The target is an IS110 family transposase from Corynebacterium, possibly a single domain of it.

Target sequence: MAYDFVIGMDVGKYFHHACVLDPQGRQVLSKRINQHEGSLRKIFGKFLTSDAEVLVVVDQPNNIGRLTVTVAQAIGADVRYLPGL

Starting antibody Fv, numbered sequentially along its heavy (H:) and light (L:) chains, with target residues left unprefixed below: VH: QVQLVQSGAEVKKPGSSVKVSCKASGGSLDDYTISWVRQAPGQGLEWMGGIIPDAGYTNYAQKFQGRVTITADESTSTAYMELSSLRSEDTAVYYCARVEGLYSYSTGRYSRGMDIWGQGTTVTVSS VL: QSALTQPASVSASPGQSITISCTGTSSDVGRLKSVSWYQQHPGKAPKLLIFDVSRRPSGVSHRFSGSKSGNTASLTISGLQAEDEADYYCSSDGRYFINVFGTGTKVTVL

The predicted pose of the binder on its target:
């Protein structure tokens, strides 16, 4: 499946680093995001329209990354784990 | 309360360009998307394009691709729309609008609505 | 991009109900997955009435309701009042935050 945006998340204990790629693979956003549900919903929501296909890629899906994975799934993004992001 | 205030009316000649400003107050541009919509006299609303200000990411309606440029200056909380190679049919009121992603806990989806609009900028293109 | 199709005009007497249709196409934008409705009085900017097919923003009268069936969305105005005389537009969004508006409906209160 082709994605409209890909959001790479380097998850951390207190904050994350988000990198957003457009359909041409260009980086359109690089931003530090606090480990809070509201902050995660805000960044993901900028790119998620009703018809958008958004992929969130996390480097750690369990423990530290659990909130990120849970929020991404709840708003309708696909989630993948890629070790060594 | 966020308000969008647009620049004043413009009278332009065919072939020239116009740049309309849209200043947000009471909030940051980083928090939302800005769309530009125009309305020719007696006609309906026509979406022109939009910008995600903190990403600088833009997309345009196919009709305007190549003639429209939308930008944002986060330091002044101002978005801009520039339309080039003006023709008489570009005579219209030009609006900016905030596009807010509104989360629905009942459906688990985001919905987008233009919930705050600027007052409009009249652009008249005449010989 | 094609506009969403709306009736050109609808009229009714005060106190009656009217329904305005908005028909999409098979394109990504025209599928009506997320529909909003806007009211516009002459000389004024549009005002958001309905988003996400049927939700009202704070401050919008319960007399306005939205629904969708198949590829057709509907705005219903119940208890029609003189101030409801305006133009009404549906809108749908698609991929990459692209939007399309309906052709517009003039509501006349008789």
């Amino acid at each position: 499946m082709a994605y409209d945006f890909v959001i790479g998340m380097d998850v951390g204990k207190y904050f994350h680093h988000a990198c957003v790629l457009d359909p041409q693979g260009r980086q359109v956003l690089s931003k530090r995001i606090n480990q809070h549900e509201g902050s995660l919903r805000k960044i993901f929501g900028k790119f998620l329209t009703s018809d958008a296909e958004v992929l969130v890629v996390v480097d750690q899906p369990n423990n530290i990354g659990r909130l990120t994975v849970t929020v991404a799934q709840a708003i309708g993004a696909d989630v993948r784990y890629l070790p060594g992001l | 309360q966020v308000q969008l205030v647009q620049s004043g009316a413009e009278v332009k000649k065919p072939g020239s360009s116009v740049k309309v400003s849209c200043k947000a107050s009471g909030g940051s541009l980083d928090d939302y998307t800005i769309s530009w919509v125009r309305q020719a006299p007696g006609q309906g609303l026509e979406w022109m394009g939009g910008i995600i200000p903190d990403a600088g990411y833009t997309n345009y309606a196919q009709k305007f691709q190549g003639r429209v440029t939308i930008t944002a200056d986060e330091s002044t909380s101002t978005a801009y729309m520039e339309l080039s190679s003006l023709r008489s049919e570009d005579t219209a009121v030009y609006y900016c609008a905030r596009v807010e992603g509104l989360y629905s806990y009942s459906t688990g989806r985001y919905s987008r609505g233009m919930d705050i609009w600027g007052q409009g900028t009249t652009v008249t293109v005449s010989s | 991009q094609s506009a969403l199709t709306q009736p050109a005009s609808v009229s009714a007497s005060p106190g009656q109900s009217i329904t305005i249709s908005c028909t999409g196409t098979s394109s990504d934008v025209g599928r009506l997955k997320s529909v909003s409705w806007y009211q516009q009085h002459p000389g004024k900017a549009p005002k958001l009435l309905i988003f996400d097919v049927s939700r009202r923003p704070s401050g919008v009268s319960h007399r306005f309701s939205g629904s969708k069936s198949g590829n057709t969305a509907s705005l219903t105005i119940s208890g029609l009042q003189a101030e409801d005389e305006a133009d009404y537009y549906c809108s749908s969004d698609g991929r990459y935050f692209i939007n399309v508006f309906g052709t517009g409906t003039k509501v006349t209160v008789l």

All structures and binding outcomes here are computer predictions, not measurements.

## Mutant 1

Do H:I52→L and L:R31→N make a worse binder than the starting design?

Prediction: No, it binds far better and becomes the best design so far. H:I52 packs against F47, whereas the leucine only grazes V28. L:N31 brushes S50, where the arginine had no steady contact. Elsewhere, H:D31 gains a salt bridge to K31 and H:Y57 a hydrogen bond to D22, while H:D30 and H:D54 lose their bonds to K46. The benefit may come from this rearrangement.

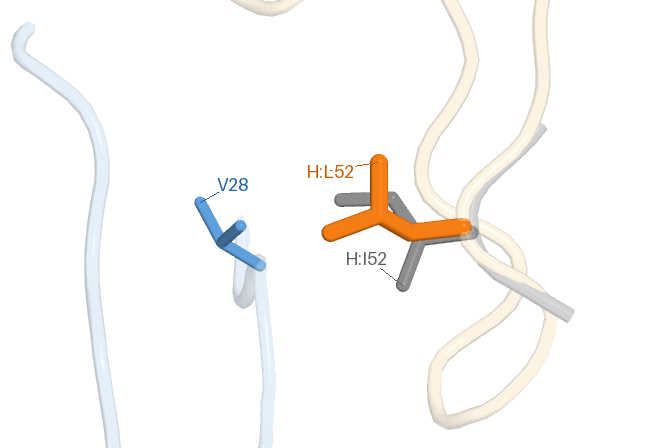
H:I52→L near V28, with the old binder laid onto the new pose (old side chain gray, new one orange, target blue). Here and below, any dashes link polar atoms that lie close in one sampled model; the text counts only contacts that most of the models share.

## Mutant 2

Are H:D31→W and L:N31→T favourable changes to the best design so far?

Prediction: No, they are unfavourable. The tryptophan lies against K31, I33, K42 and I43 but gives up the salt bridge to K31, and L:T31 loses the faint touch on S50. Extra packing may not repay a lost charge pair.

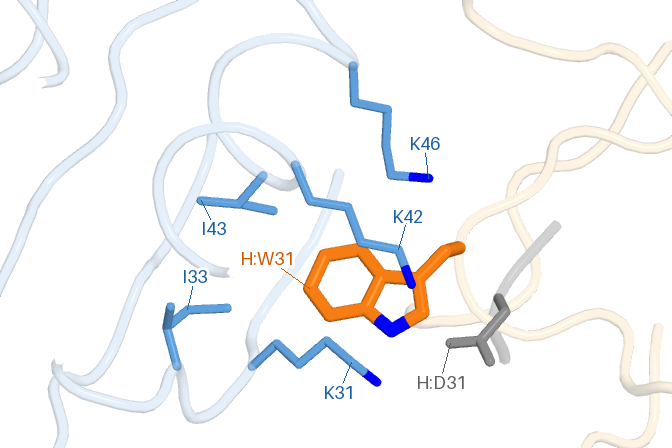
H:D31→W with K31, I33, K42, I43 and K46.

## Mutant 3

True or false: H:G108→L with L:F97→Q weakens binding.

Prediction: True, it becomes far weaker. L:F97 rests against F5, K46 and F47, while the glutamine instead bonds to the K46 backbone and meets T49. Position H:108 stays marginal with either residue. A polar amide probably replaces the ring poorly on this aromatic patch.

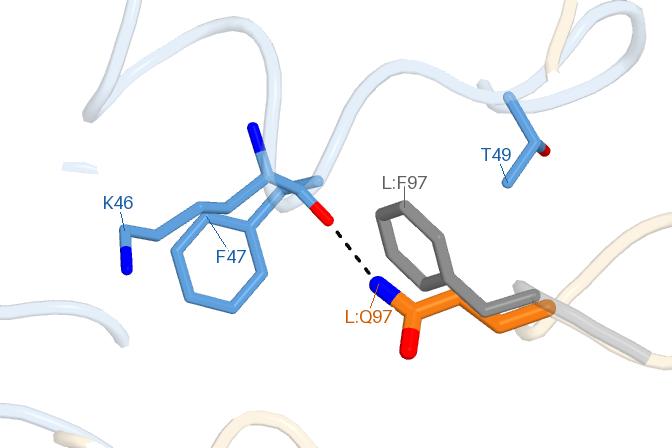
L:F97→Q with K46, F47 and T49, the old binder laid onto the new pose.

## Mutant 4

Does the antibody bind worse with H:Y103→F and L:N31→L?

Prediction: Yes, it binds worse. The phenylalanine still packs against R41 but lacks the hydroxyl to hydrogen-bond with its backbone, a plausible cost. L:L31 only skims D51.

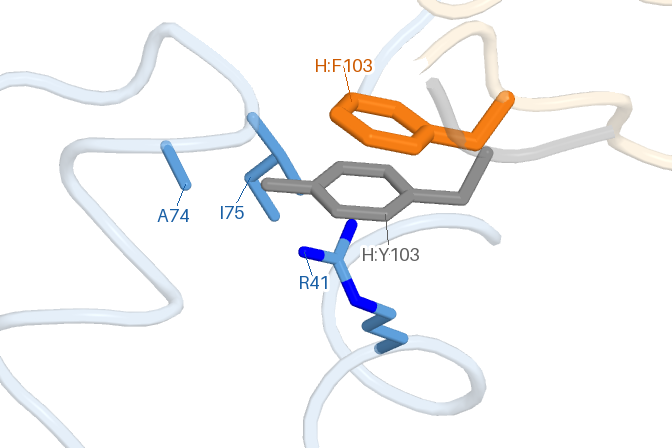
H:Y103→F with R41, A74 and I75, the old binder laid onto the new pose.

## Mutant 5

Could you say whether H:Y110→R and L:D28→R favour binding?

Prediction: No, they are strongly unfavourable. H:Y110 covers G45 and K46 on a target helix. The arginine keeps G45 and adds a backbone bond to L48, but leaves K46, and its charge may suit this lysine-bearing helix poorly. L:28 has no steady contact before or after.

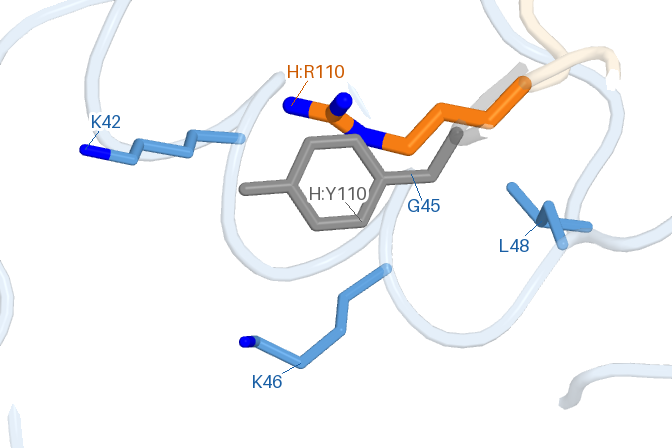
H:Y110→R with K42, G45, K46 and L48.

## Mutant 6

True or false: L:R95→P with L:N99→D makes a weaker binder.

Prediction: True, much weaker. L:R95, in the third light-chain binding loop, forms a salt bridge with D4 and lies along D51 and A52. Proline keeps only packing on D4, so this acidic patch loses a positive partner, the likely cost. L:99 has no stable contact either way.

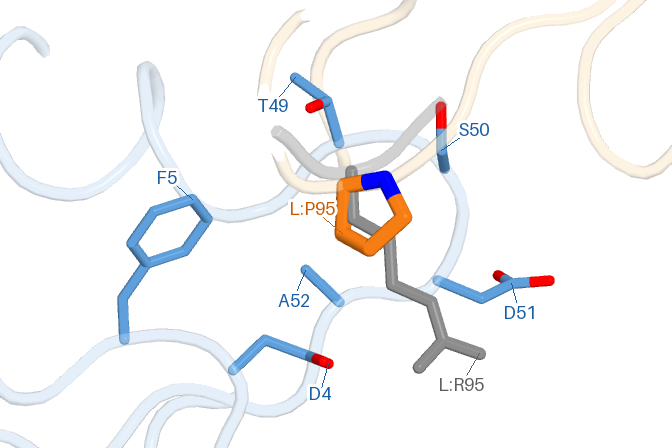
L:R95→P with D4, F5, T49, S50, D51 and A52.

## Mutant 7

Do H:G101→H and L:S34→G give a worse binder than the best design so far?

Prediction: No, it binds better, and both substitutions carry forward. The histidine just reaches K46, where glycine had no steady contact, and L:34 stays out of contact. H:Y110 gains packing and a backbone bond with L48, so the effect may be indirect, through loop shape.

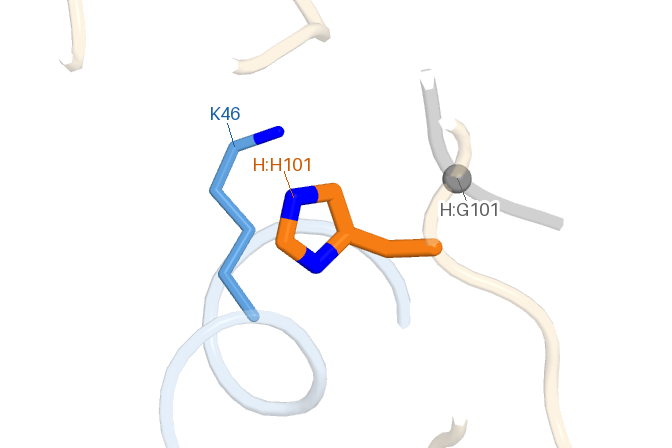
H:G101→H beside K46.

## Mutant 8

Are H:Y110→S and L:R95→Y favourable for binding?

Prediction: No, they are highly unfavourable. Serine bonds to the G45 and L48 backbones but loses the ring's packing on both and its bond to R41. L:Y95 rests against D4 without the salt bridge. Either loss could be responsible.

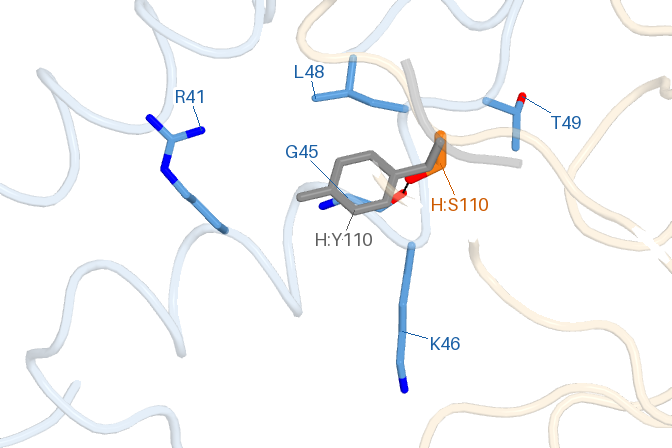
H:Y110→S with R41, G45, K46, L48 and T49.

## Mutant 9

True or false: L:K33→S with L:Y96→D weakens binding.

Prediction: True, it becomes far weaker, and the mutant cannot be placed reliably on the target. L:K33 normally pairs with D51, while L:Y96 hydrogen-bonds to D4 and packs against F5 and P23. Removing a positive charge and adding a negative one probably clashes with this acidic region.

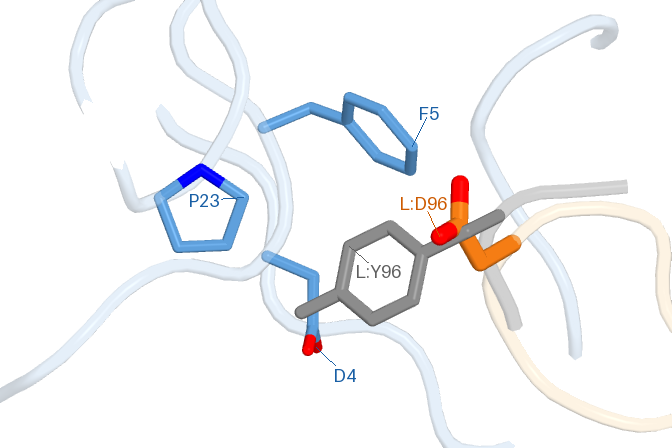
L:Y96→D with D4, F5 and P23.

## Mutant 10

Is the antibody a worse binder after H:T33→V and H:S111→T?

Prediction: No, it binds better and is now the best design so far. H:33 has no steady contact before or after, and H:111 still only grazes T49. L:F97 gains packing against V28, but the substituted residues' own contacts do not explain the improvement.

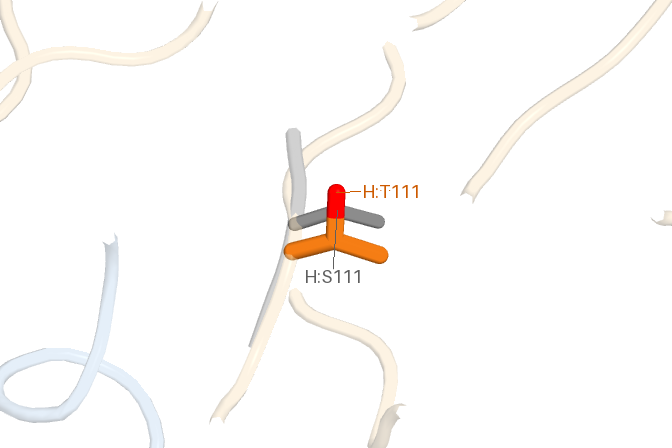
H:S111→T, with no target residue close enough to draw.

## Mutant 11

Would H:Y57→W and H:H101→K help the best design so far bind?

Prediction: No, they are very unfavourable, leaving the binding position uncertain. H:Y57 hydrogen-bonds to D22 and R26 and packs against V28, an arrangement the larger tryptophan may not fit. Lysine also puts a positive charge where the histidine now rests against K46.

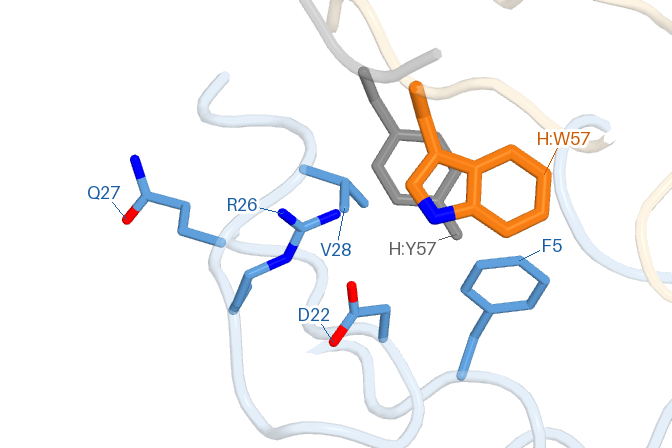
H:Y57→W with F5, D22, R26, Q27 and V28.

## Mutant 12

True or false: H:H101→Y with L:R95→P makes a weaker binder.

Prediction: True, far weaker. The tyrosine preserves packing on K46, but proline loses the D4 salt bridge and the bond to the D51 backbone. The L:K33 salt bridge to D51 also disappears. As in mutants 6 and 8, suspicion falls on removing the arginine.

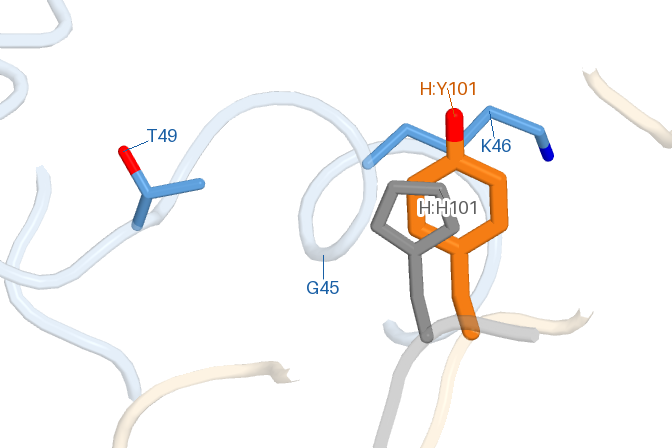
H:H101→Y with G45, K46 and T49.

## Mutant 13

Do H:A55→D and H:E100→Y make binding worse?

Prediction: Yes, much worse. H:A55 packs against Q27, while the aspartate bonds to Q27 and the S30 backbone and meets V28 and L29. However, H:D54 loses its bond to S30, and H:T58 and H:N59 lose theirs to R26, suggesting that the second heavy-chain binding loop is displaced. H:100 makes no lasting contact in either form.

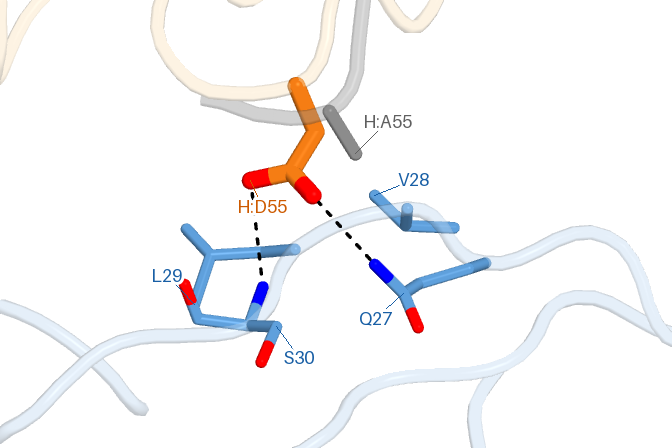
H:A55→D with Q27, V28, L29 and S30.

## Mutant 14

Are H:D54→Q and H:R109→L favourable changes?

Prediction: No, they are strongly unfavourable, and no dependable complex emerges. In the best design so far, H:D54 bonds to the S30 backbone and H:R109 to the backbones of S50 and A52. Leucine's side chain cannot hydrogen-bond, and the longer, neutral glutamine may miss S30.

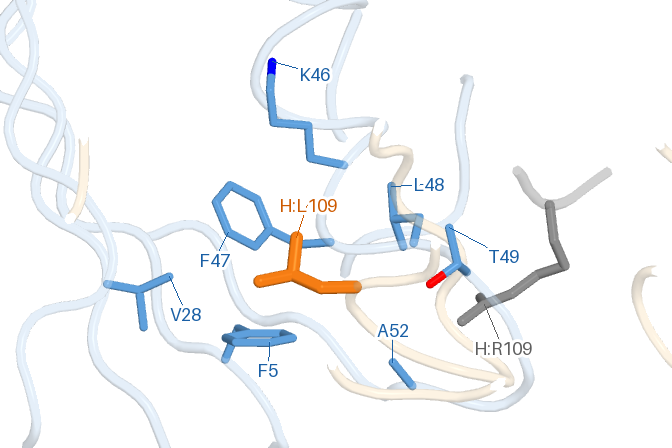
H:R109→L with F5, V28, K46, F47, L48, T49 and A52, the mutant laid onto the earlier design's pose.

## Mutant 15

True or false: H:D30→Y with L:Y96→F weakens binding.

Prediction: True, it becomes far weaker, with no trustworthy docked structure. H:D30 only brushes K31, though replacing it removes an acid near a lysine. Phenylalanine keeps the L:96 ring but cannot hydrogen-bond to D4, so the hydroxyl may matter.

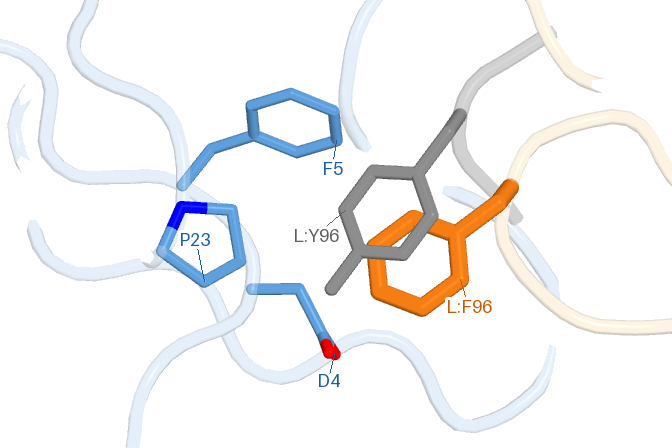
L:Y96→F with D4, F5 and P23.

## Mutant 16

Does the antibody bind worse after H:L52→P and L:D28→N?

Prediction: Yes, far worse. By this stage H:L52 packs against L29 and K46, and L:D28 hydrogen-bonds to S50. Neither replacement holds a steady contact. H:D54 also leaves L29 and S30 for K31 and K46, so proline may be reshaping its loop.

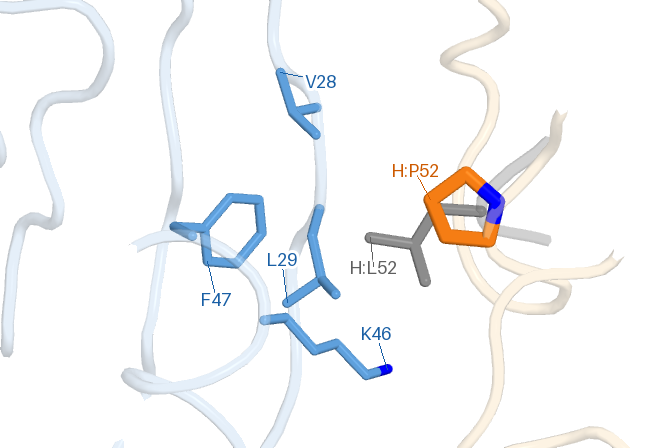
H:L52→P with V28, L29, K46 and F47.

## Mutant 17

Could you say whether H:D54→F and H:R109→H favour binding?

Prediction: No, they are highly unfavourable, and how the mutant sits is unclear. Phenylalanine has no polar group to offer S30, and histidine probably lacks arginine's reach to S50 and A52. These positions change together, as in mutant 14, so their effects cannot be separated.

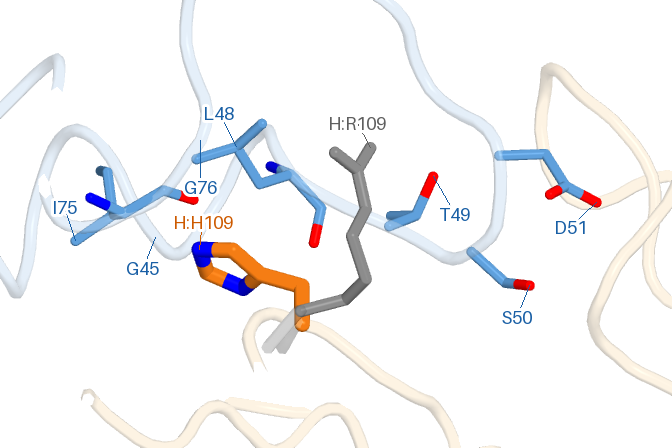
H:R109→H with G45, L48, T49, S50, D51, I75 and G76.

## Mutant 18

True or false: H:Y57→T with L:F97→Y makes a weaker binder.

Prediction: True, much weaker, and no convincing binding arrangement is found. Threonine is probably too short to span D22, R26 and V28 as H:Y57 does. The added hydroxyl at L:97 may fit poorly where phenylalanine packs against V28, K46 and F47.

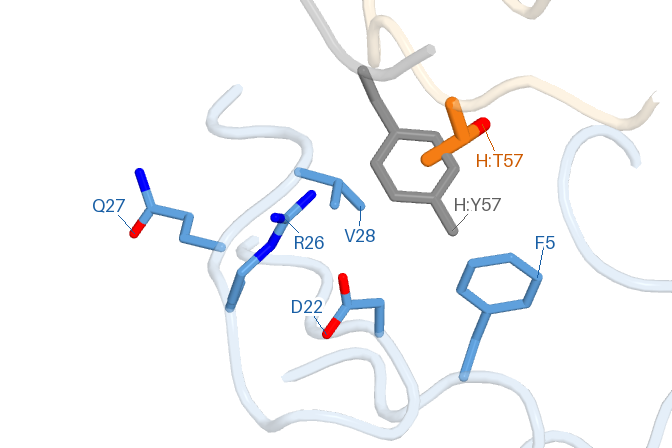
H:Y57→T with F5, D22, R26, Q27 and V28.

## The overall best design

Mutant 10 is the best overall and is predicted to bind far better than the start. It carries H:T33→V, H:I52→L, H:G101→H, H:S111→T, L:R31→N and L:S34→G.

Final sequence: VH: QVQLVQSGAEVKKPGSSVKVSCKASGGSLDDYVISWVRQAPGQGLEWMGGILPDAGYTNYAQKFQGRVTITADESTSTAYMELSSLRSEDTAVYYCARVEHLYSYSTGRYTRGMDIWGQGTTVTVSS VL: QSALTQPASVSASPGQSITISCTGTSSDVGNLKGVSWYQQHPGKAPKLLIFDVSRRPSGVSHRFSGSKSGNTASLTISGLQAEDEADYYCSSDGRYFINVFGTGTKVTVL

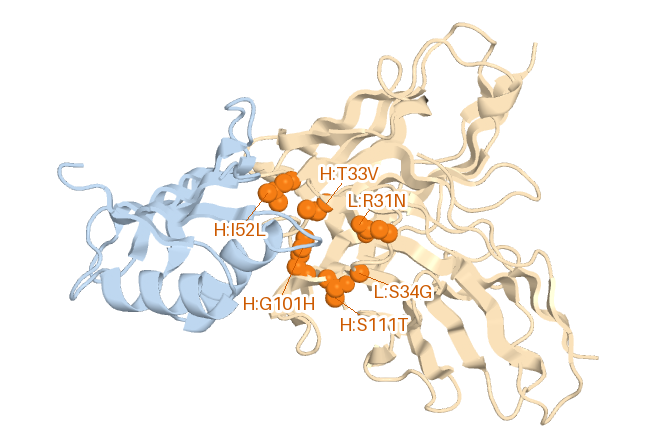
The whole final complex, with the target pale blue, the binder pale orange and side chains that differ from the start as orange spheres.

## What this target wants

Substitutions come in pairs throughout, so individual preferences are inferences. The predictions favour positive side chains at L:K33 and L:R95 against the acidic D51 and D4, and an acid at H:D31 against K31. They favour tyrosines that both pack and hydrogen-bond, with H:Y57 at D22 and R26 and L:Y96 at D4. Packing comes from L:F97 on V28, K46 and F47, H:Y110 on G45, L48 and I75, H:L52 on L29 and K46, and H:H101 on K46. H:D54 and the long H:R109 anchor the target's backbone, with a small H:A55 beside Q27.

The predictions discourage removing those charges, replacing the contact rings, dropping their hydroxyls, or putting proline at H:52 or L:95. Every predicted gain instead comes from pairs that leave the charged and aromatic anchors in place and change residues with little target contact.